# A minibinder on the surface of an archaeal PadR-family regulator

The surface covered by this binder had two parts: a helical face bearing tyrosines and charged side chains, and a pair of strands whose tryptophan lay beside an arginine-rich turn. It belonged to a transcription regulator PadR N-terminal domain-containing protein from Euryarchaeota.

Target sequence: MGNREKVLKRLRKEIRSGIYSYAVLNILENGEMHGYAIRKSFENLSSGEFVPSEGALYDLLKRLQKQGLVESFWVEDTRPRKCYRLTELGKVVLKDLRREISILRNVIEKVEEVKEWKI

Starting minibinder, 78 residues: SVPSAEEIERMLGIASYLDFRADAVEDTIQTMKRPGSGATEEAIAREERKLAELDRLLRPQYRAFERAVRIRRRALGQ

Co-folded model of the target and the binder:
């Protein structure tokens, strides 16, 4: 009972964690934006089905910054606001990740098709 | 009394969190102000007070962070 749910939670987190990073890099390739605007982009792209929590997104952005893939800067308009953009390393890594995701997508589809095959 | 890199990172973390929270409240206000939202003026005012409080906390935190960065940069021979 509890073991099944624990296993599912862990696997879901593992799957989503890598995809959230990839999604953030793709979102920021379109331009610099505020942290919450990134979360809104997840809402729009997934119709609310695939959205990191505010805490999870905040932690993810910190990690991507430490990895040198994303940088932040402050702008002052009506109040100080933190914006994020892709670094040059982030752009290069994103291109490599697209190739990796493309391969993964093909493998997943083939694995699922094998299960659907009948002779 | 030169701020450490760790103290500056902590200050940045606090300001960054407050900014993230303020962005969320600001978006909520914009949604409430759309025609047909059904939000009352009282509900909007409540969210506007939240935003004002977050801004009140954010501004001095941001300024302290900026000052700490300037002091450390100067001490390191800028």
């Amino acid at each position: 009972m509890g073991n099944r749910e624990k296993v599912l939670k862990r696997l879901r987190k593992e799957i989503r964690s890598g995809i959230y990073s990839y999604a953030v890099l793709n979102i920021l390739e379109n331009g610099e934006m505020h942290g919450y605007a990134i979360r809104k982009s997840f809402e729009n792209l997934s119709s609310g089905e695939f959205v990191p929590s505010e805490g999870a997104l905040y932690d993810l952005l910190k990690r991507l910054q430490k990895q040198g893939l994303v940088e932040s800067f402050w702008v002052e308009d009506t109040r100080p606001r933190k914006c994020y953009r892709l670094t040059e390393l982030g752009k290069v890594v994103l291109k490599d990740l697209r190739r990796e995701i493309s391969i993964l997508r093909n493998v997943i589809e083939k694995v699922e098709e094998v299960k659907e095959w009948k002779i | 009394s030169v701020p450490s890199a760790e103290e500056i990172e902590r200050m940045l973390g606090i300001a960054s969190y407050l900014d993230f929270r303020a962005d969320a409240v600001e978006d909520t206000i914009q949604t409430m102000k759309r025609p047909g939202s059904g939000a009352t003026e009282e509900a909007i005012a409540r969210e506007e007070r939240k935003l004002a409080e977050l801004d009140r906390l954010l501004r001095p935190q941001y300024r302290a962070f900026e000052r700490a960065v300037r002091i450390r940069r100067r001490a390191l021979g800028q």

The binder's first helix crossed both parts, meeting target Tyr36 and Tyr58 on the helical face and Trp74, Arg79, Arg81 and Lys82 around the strands. Its second helix covered the stretch from target Trp74 to Pro80.

Every structure and every effect on binding described here was predicted by computation, not measured. Each design was compared with the baseline, the best design up to that point.

## Design 1: S16V+D19I

With S16V+D19I, predicted affinity was much higher. In the first helix, Val16 kept the serine's packing against target Tyr58 but lost its hydrogen bond to Lys82. Ile19 gave up the aspartate's bonds to target Arg79 and the Lys82 backbone, and lay against Trp74, Pro80 and Arg81. Nonpolar side chains plausibly suited this aromatic patch, though neither edit was tested alone. Binder Glu9 also gained a salt bridge to target Lys62. This became the baseline.

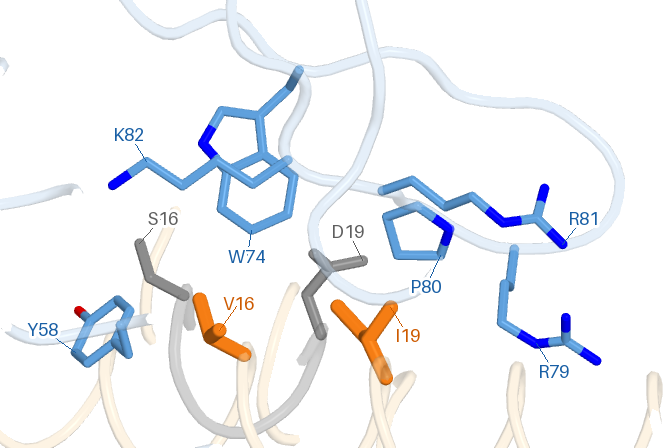
D19I and S16V, with old side chains gray, new ones orange, and target residues including Tyr58, Trp74 and Lys82 blue. Only one of the repeated predictions is pictured each time, with dashes for its possible hydrogen bonds; the text counts only contacts that most of the models share.

## Design 2: D23P+F65D

D23P+F65D was predicted to be very harmful, and the binder could not be placed reliably. Binder Asp23 had formed salt bridges with target Arg79 and Arg81, while Phe65, in the second helix, had rested on target Trp74. Proline removed the charge and may have distorted the first helix, and aspartate was probably a poor partner for the tryptophan ring.

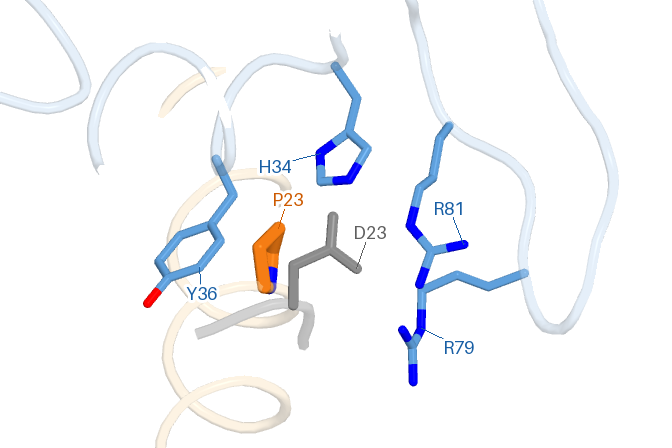
D23P laid onto the baseline pose, with target His34, Tyr36, Arg79 and Arg81.

## Design 3: A22K+D23P+E26A

Predicted affinity was much lower for A22K+D23P+E26A, and no dependable binding arrangement emerged. Binder Asp23 and Glu26 had both paired with target Arg79 and Arg81, and binder Ala22 had touched Arg79. Removing those acids and adding a lysine may have turned attraction into repulsion, on top of any strain from proline.

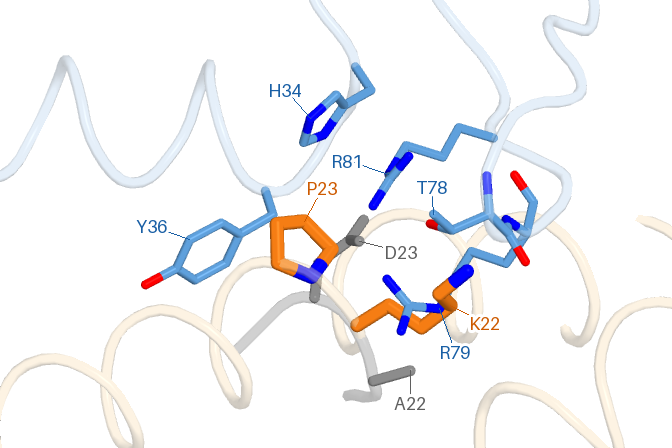
D23P and A22K laid onto the baseline pose, near target Tyr36, Arg79 and Arg81.

## Design 4: R21K+D55A

R21K+D55A was computed to be strongly unfavorable. Binder Lys21 preserved the arginine's salt bridge to target Glu54, whereas Ala55, in the second helix, lost the aspartate's bridge to target Arg79. That loss was a plausible cause, but binder Phe20 also slipped off target Tyr36 and Arg39, and the effects could not be separated.

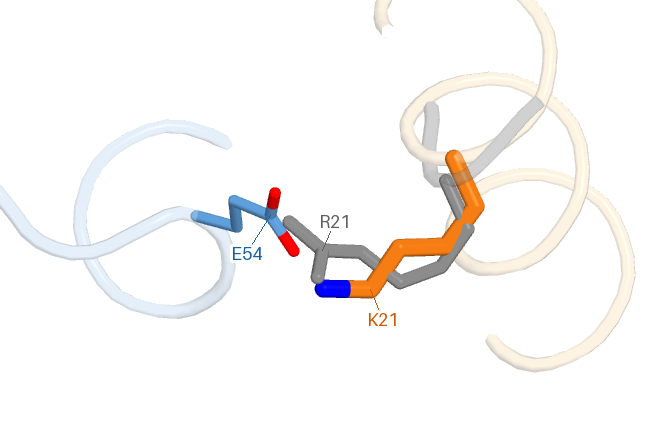
R21K beside target Glu54.

## Design 5: E9A+E26R

E9A+E26R gave much lower predicted affinity and left the binder's position uncertain. In the baseline, binder Glu9 had paired with target Lys62, and binder Glu26 with target Arg79 and Arg81. Alanine could form no such pair, and an arginine facing other arginines was likely to be repelled.

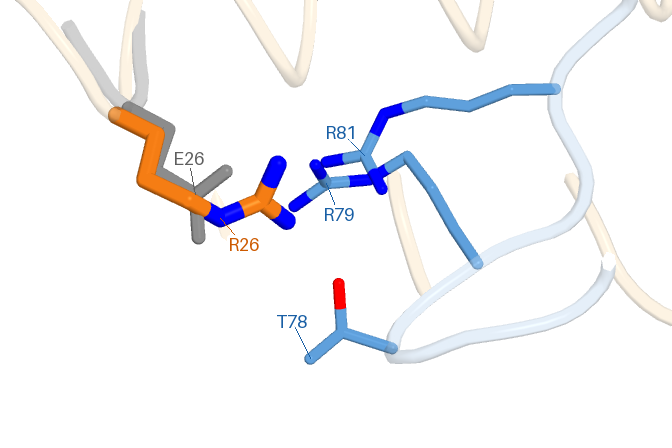
E26R laid onto the baseline pose, with target Thr78, Arg79 and Arg81.

## Design 6: A22Y+D27Y+L51D

A22Y+D27Y+L51D was predicted to be severely harmful, with no trustworthy model of the complex. Binder Asp27 had hydrogen-bonded to target Tyr36 and paired with Lys40. Binder Ala22 had sat against target Arg79, which Leu51 of the binder only grazed. The lost salt bridge, crowding by the tyrosines, or a fold disturbed by the new aspartate could each have contributed.

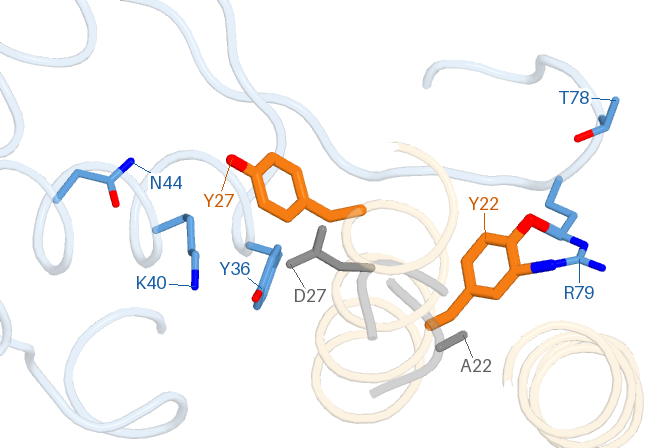
D27Y and A22Y near target Tyr36, Lys40 and Arg79.

## Design 7: V16N+Y62F

Predicted affinity was lower with V16N+Y62F. Binder Asn16 only brushed target Tyr58, where valine had packed. Phe62, in the second helix, stayed against target Trp74 and Pro80 but lacked the hydroxyl that had bonded to Glu76. Either loss may have mattered, and the salt bridge from binder Arg21 to target Glu54 also disappeared.

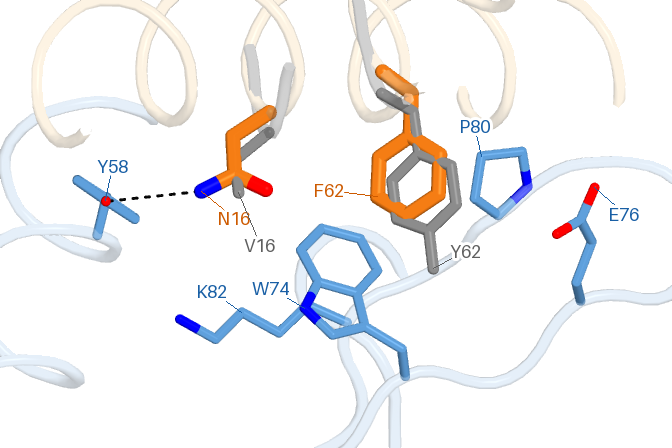
Y62F and V16N with target Tyr58, Trp74, Glu76 and Pro80.

## Design 8: I19A+R21H+R59W

I19A+R21H+R59W was computed to be favorable. In the second helix, Trp59 traded the arginine's hydrogen bond to the target Thr78 backbone for packing against Arg79 and Pro80, both good partners for a broad ring. Binder Ala19 lost most of the isoleucine's packing, and His21 gave up the salt bridge to target Glu54, while binder Ala15 and Val16 gained contact with target Trp74. The new packing may have outweighed the losses. All three edits entered the baseline.

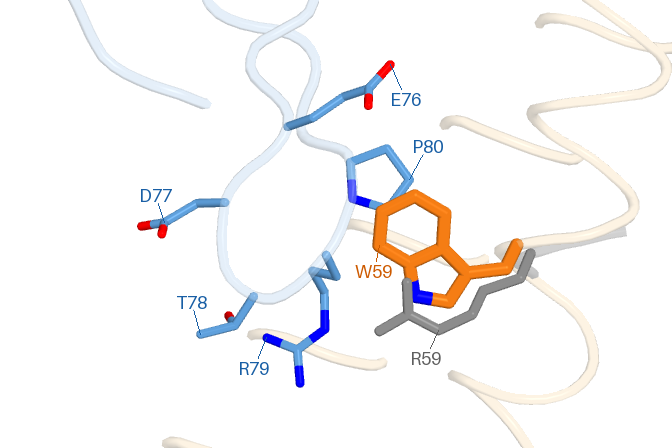
R59W beside the target segment from Glu76 to Pro80.

## Design 9: H21Y+A24W

H21Y+A24W left predicted affinity about the same. Binder Trp24 kept the alanine's contact with target Tyr36 and extended it to Arg39, while Tyr21 lost the histidine's faint contact with target Glu54. There seemed to be room for a large ring at position 24, but the pair brought no net gain and was not kept.

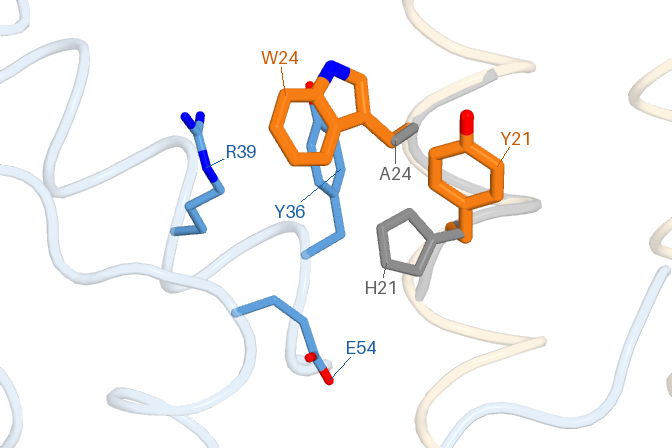
A24W and H21Y with target Tyr36, Arg39 and Glu54.

## Design 10: L12E+D55N

L12E+D55N was predicted to be helpful. Like the leucine before it, Glu12 in the first helix lay against target Trp74 and Lys82, but it added a hydrogen bond to the tryptophan and a salt bridge to the lysine. Its hydrocarbon stem and acidic tip appeared to match this mixed site. Binder Asn55 held target Arg79 by a hydrogen bond in place of a salt bridge. Both edits were carried forward.

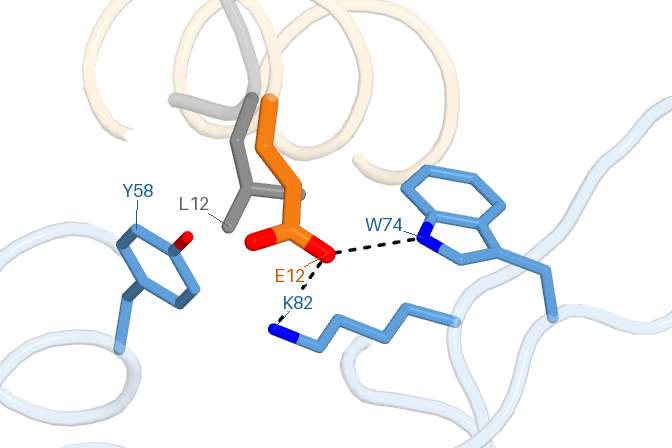
L12E with target Tyr58, Trp74 and Lys82.

## Design 11: P35R+N55D+E66M

P35R+N55D+E66M was computed to be roughly neutral. Binder Asp55 restored the salt bridge to target Arg79, and Met66 removed a negative charge from near target Glu76. Position 35, in a binder loop, made no lasting contact before or after. The apparently better charge pairing brought no overall benefit, and the baseline stood.

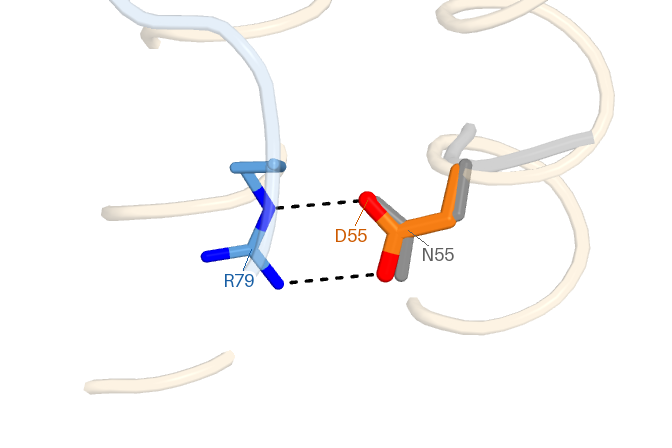
N55D beside target Arg79.

## Design 12: F20Y+L58G

F20Y+L58G was predicted to be harmless, though no improvement. Binder Tyr20 filled the phenylalanine's place among target Gly35, Tyr36, Arg39 and Glu54, adding a hydrogen bond to Arg39. Gly58, in the second helix, lost the leucine's packing against target Arg79 and Pro80. The effects may have cancelled, or both may have been small. Neither edit was retained.

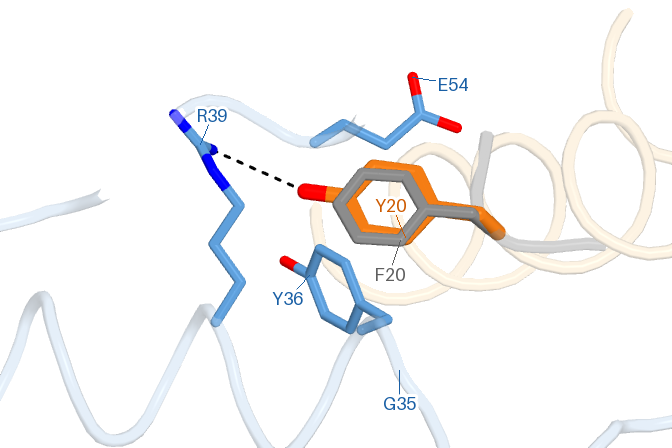
F20Y among target Gly35, Tyr36, Arg39 and Glu54.

## Design 13: D23P+L51A

For D23P+L51A, predicted affinity was far lower. Binder Pro23 still touched target Tyr36 and Arg81 but lost the aspartate's hydrogen bond to His34 and its salt bridges to Arg79 and Arg81. Binder Ala51 lost only a marginal contact with Arg79. The whole binder shifted, taking its Glu12 from target Trp74 toward Lys62. Proline at position 23 had now accompanied a large predicted loss three times, making it the likelier cause.

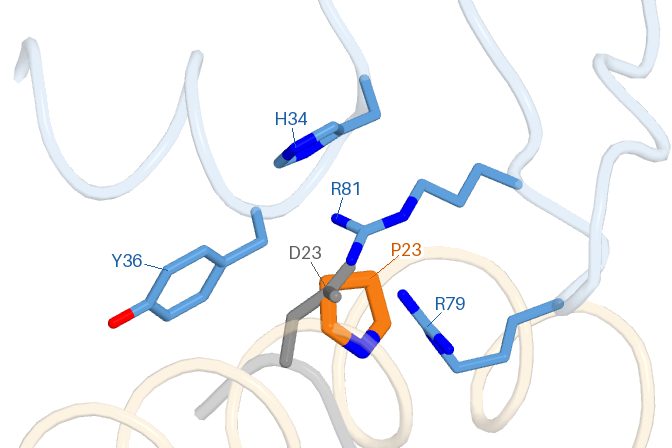
D23P with target His34, Tyr36, Arg79 and Arg81.

## Design 14: A15F+F20R

A15F+F20R was computed to be highly unfavorable. Binder Arg20 formed a salt bridge with target Glu54 but abandoned the ring's packing against Gly35, Tyr36 and Arg39. Binder Phe15 reached target Pro80 as well as Trp74, while that tryptophan lost its contact with binder Val16 and its hydrogen bond to Glu12. Both the vacated ring site and crowding near Trp74 were possible explanations.

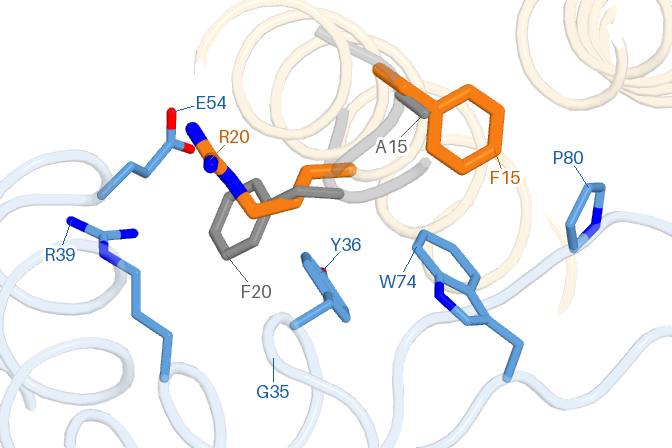
F20R and A15F with target Tyr36, Arg39, Glu54, Trp74 and Pro80.

## Design 15: E12K+E26D

E12K+E26D lowered predicted affinity. Binder Lys12 put a positive charge beside target Lys82, where glutamate had formed a salt bridge, and no longer engaged Trp74. Binder Asp26 still paired with target Arg79 but lost Arg81, probably because it was a carbon shorter than glutamate.

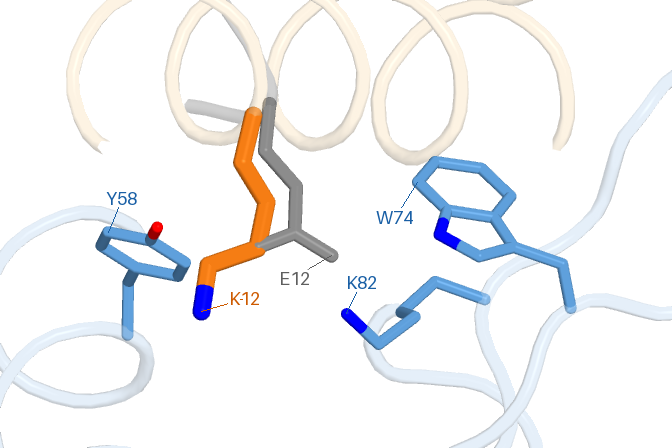
E12K with target Tyr58, Trp74 and Lys82.

## Design 16: Q30K+N55D

Predicted affinity was essentially unchanged by Q30K+N55D, which was not adopted. Binder position 30 had no stable target contact with either residue, and Asp55 again replaced a hydrogen bond to target Arg79 with a salt bridge. Aspartate and asparagine thus seemed interchangeable there, indirectly suggesting that L12E supplied the gain in design 10.

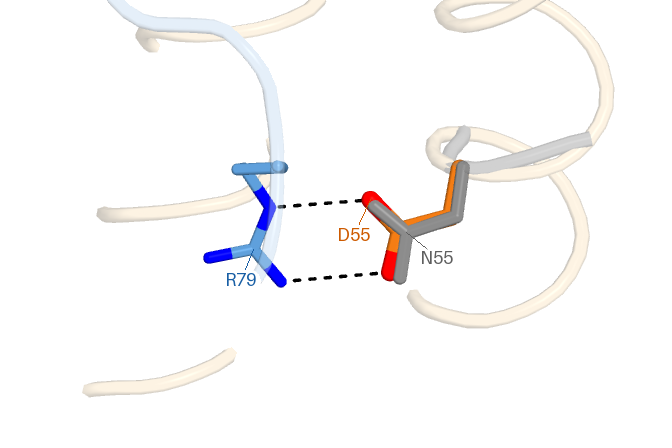
N55D next to target Arg79.

## Design 17: R63Y+E66D

R63Y+E66D was computed to make little difference. In the second helix, Tyr63 lost the arginine's salt bridge to target Glu76, while the shorter Asp66 drew a like charge away from the same residue. Lost attraction and relieved repulsion may have balanced. The baseline was unchanged.

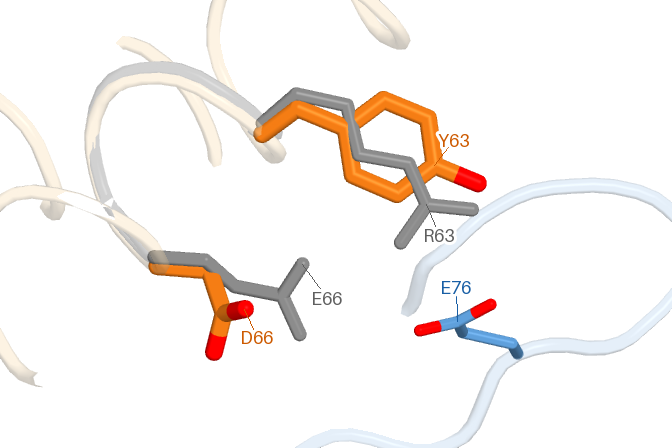
R63Y and E66D near target Glu76.

## Design 18: V16T+D23E

V16T+D23E was predicted to be harmful. Binder Thr16 gained a hydrogen bond to target Lys82 but lost the valine's contact with Trp74, much resembling the starting serine. Binder Glu23 kept the salt bridges to target Arg79 and Arg81 but not the hydrogen bond to His34. Polarity at position 16, extra length at 23, or both may have worsened the fit.

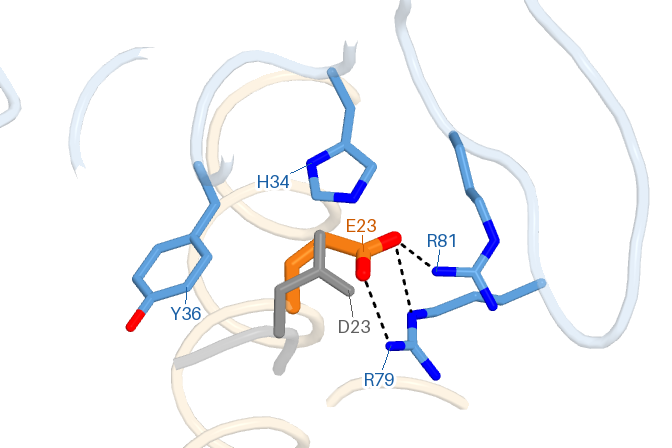
D23E with target His34, Tyr36, Arg79 and Arg81.

## Design 19: L51M+L58P

Much lower predicted affinity followed L51M+L58P. Binder Met51, like leucine, scarcely reached target Arg79, while Pro58 lost the packing against target Arg79 and Pro80. Farther away, binder Glu9 and Glu12 let go of target Lys62 and Trp74, respectively. Since glycine at position 58 had been tolerated alongside F20Y, distortion of the second helix seemed a better explanation than the missing leucine alone.

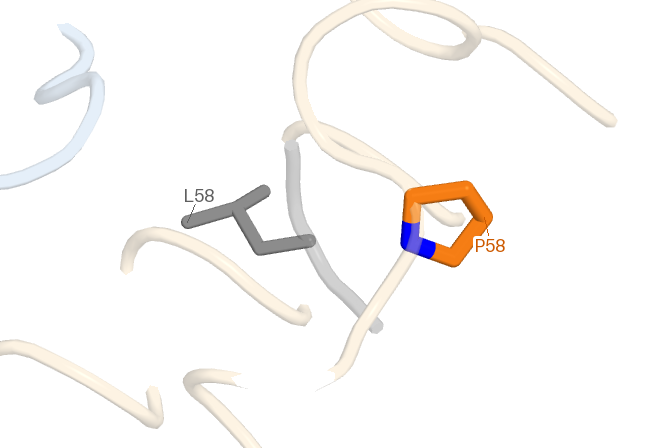
L58P, with the baseline binder laid onto the new pose and no target residue near enough to draw.

## The best design: L12E+S16V+D19A+R21H+D55N+R59W

Design 10, which built on designs 1 and 8, ranked highest. Its predicted affinity was far higher than that of the start, and its interface was modelled with confidence.

Final sequence: SVPSAEEIERMEGIAVYLAFHADAVEDTIQTMKRPGSGATEEAIAREERKLAELNRLLWPQYRAFERAVRIRRRALGQ

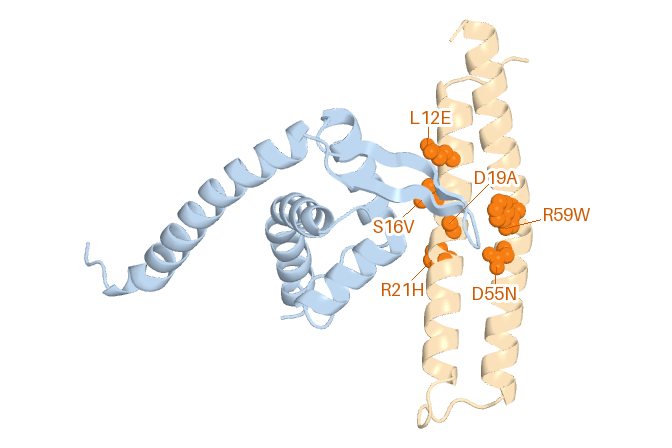
The whole final complex, with the target pale blue, the binder pale orange, and side chains that differ from the start as orange spheres.

## What this target wants from a binder

The predictions favored a first helix that met the target's positive charges with acids: binder Asp23 and Glu26 facing target Arg79 and Arg81, and binder Glu12 facing target Lys82 and Trp74. Binder Glu9 and Asp27 extended the pattern to target Lys62 and Lys40. Because edits always came in groups, these and the following preferences remained inferences.

Between the acids, the favored binder side chains were largely nonpolar: valine at 16 against target Tyr58 and Trp74, alanine or isoleucine at 19, and phenylalanine or tyrosine at 20 against the helical face. On the second helix, the predictions favored asparagine or aspartate at 55 for target Arg79, with binder Trp59 and Tyr62 around target Pro80. Binder positions 24, 30, 35, 63 and 66 accepted the substitutions tried.

The predictions argued against proline within either helix, positive charge at binder positions 12 or 26, polar residues at 16, arginine in place of the ring at 20, and alanine at 55. Even changes in the length of the acids at 23 and 26 came with lower predicted affinity, suggesting that the placement of a charge mattered as well as its sign.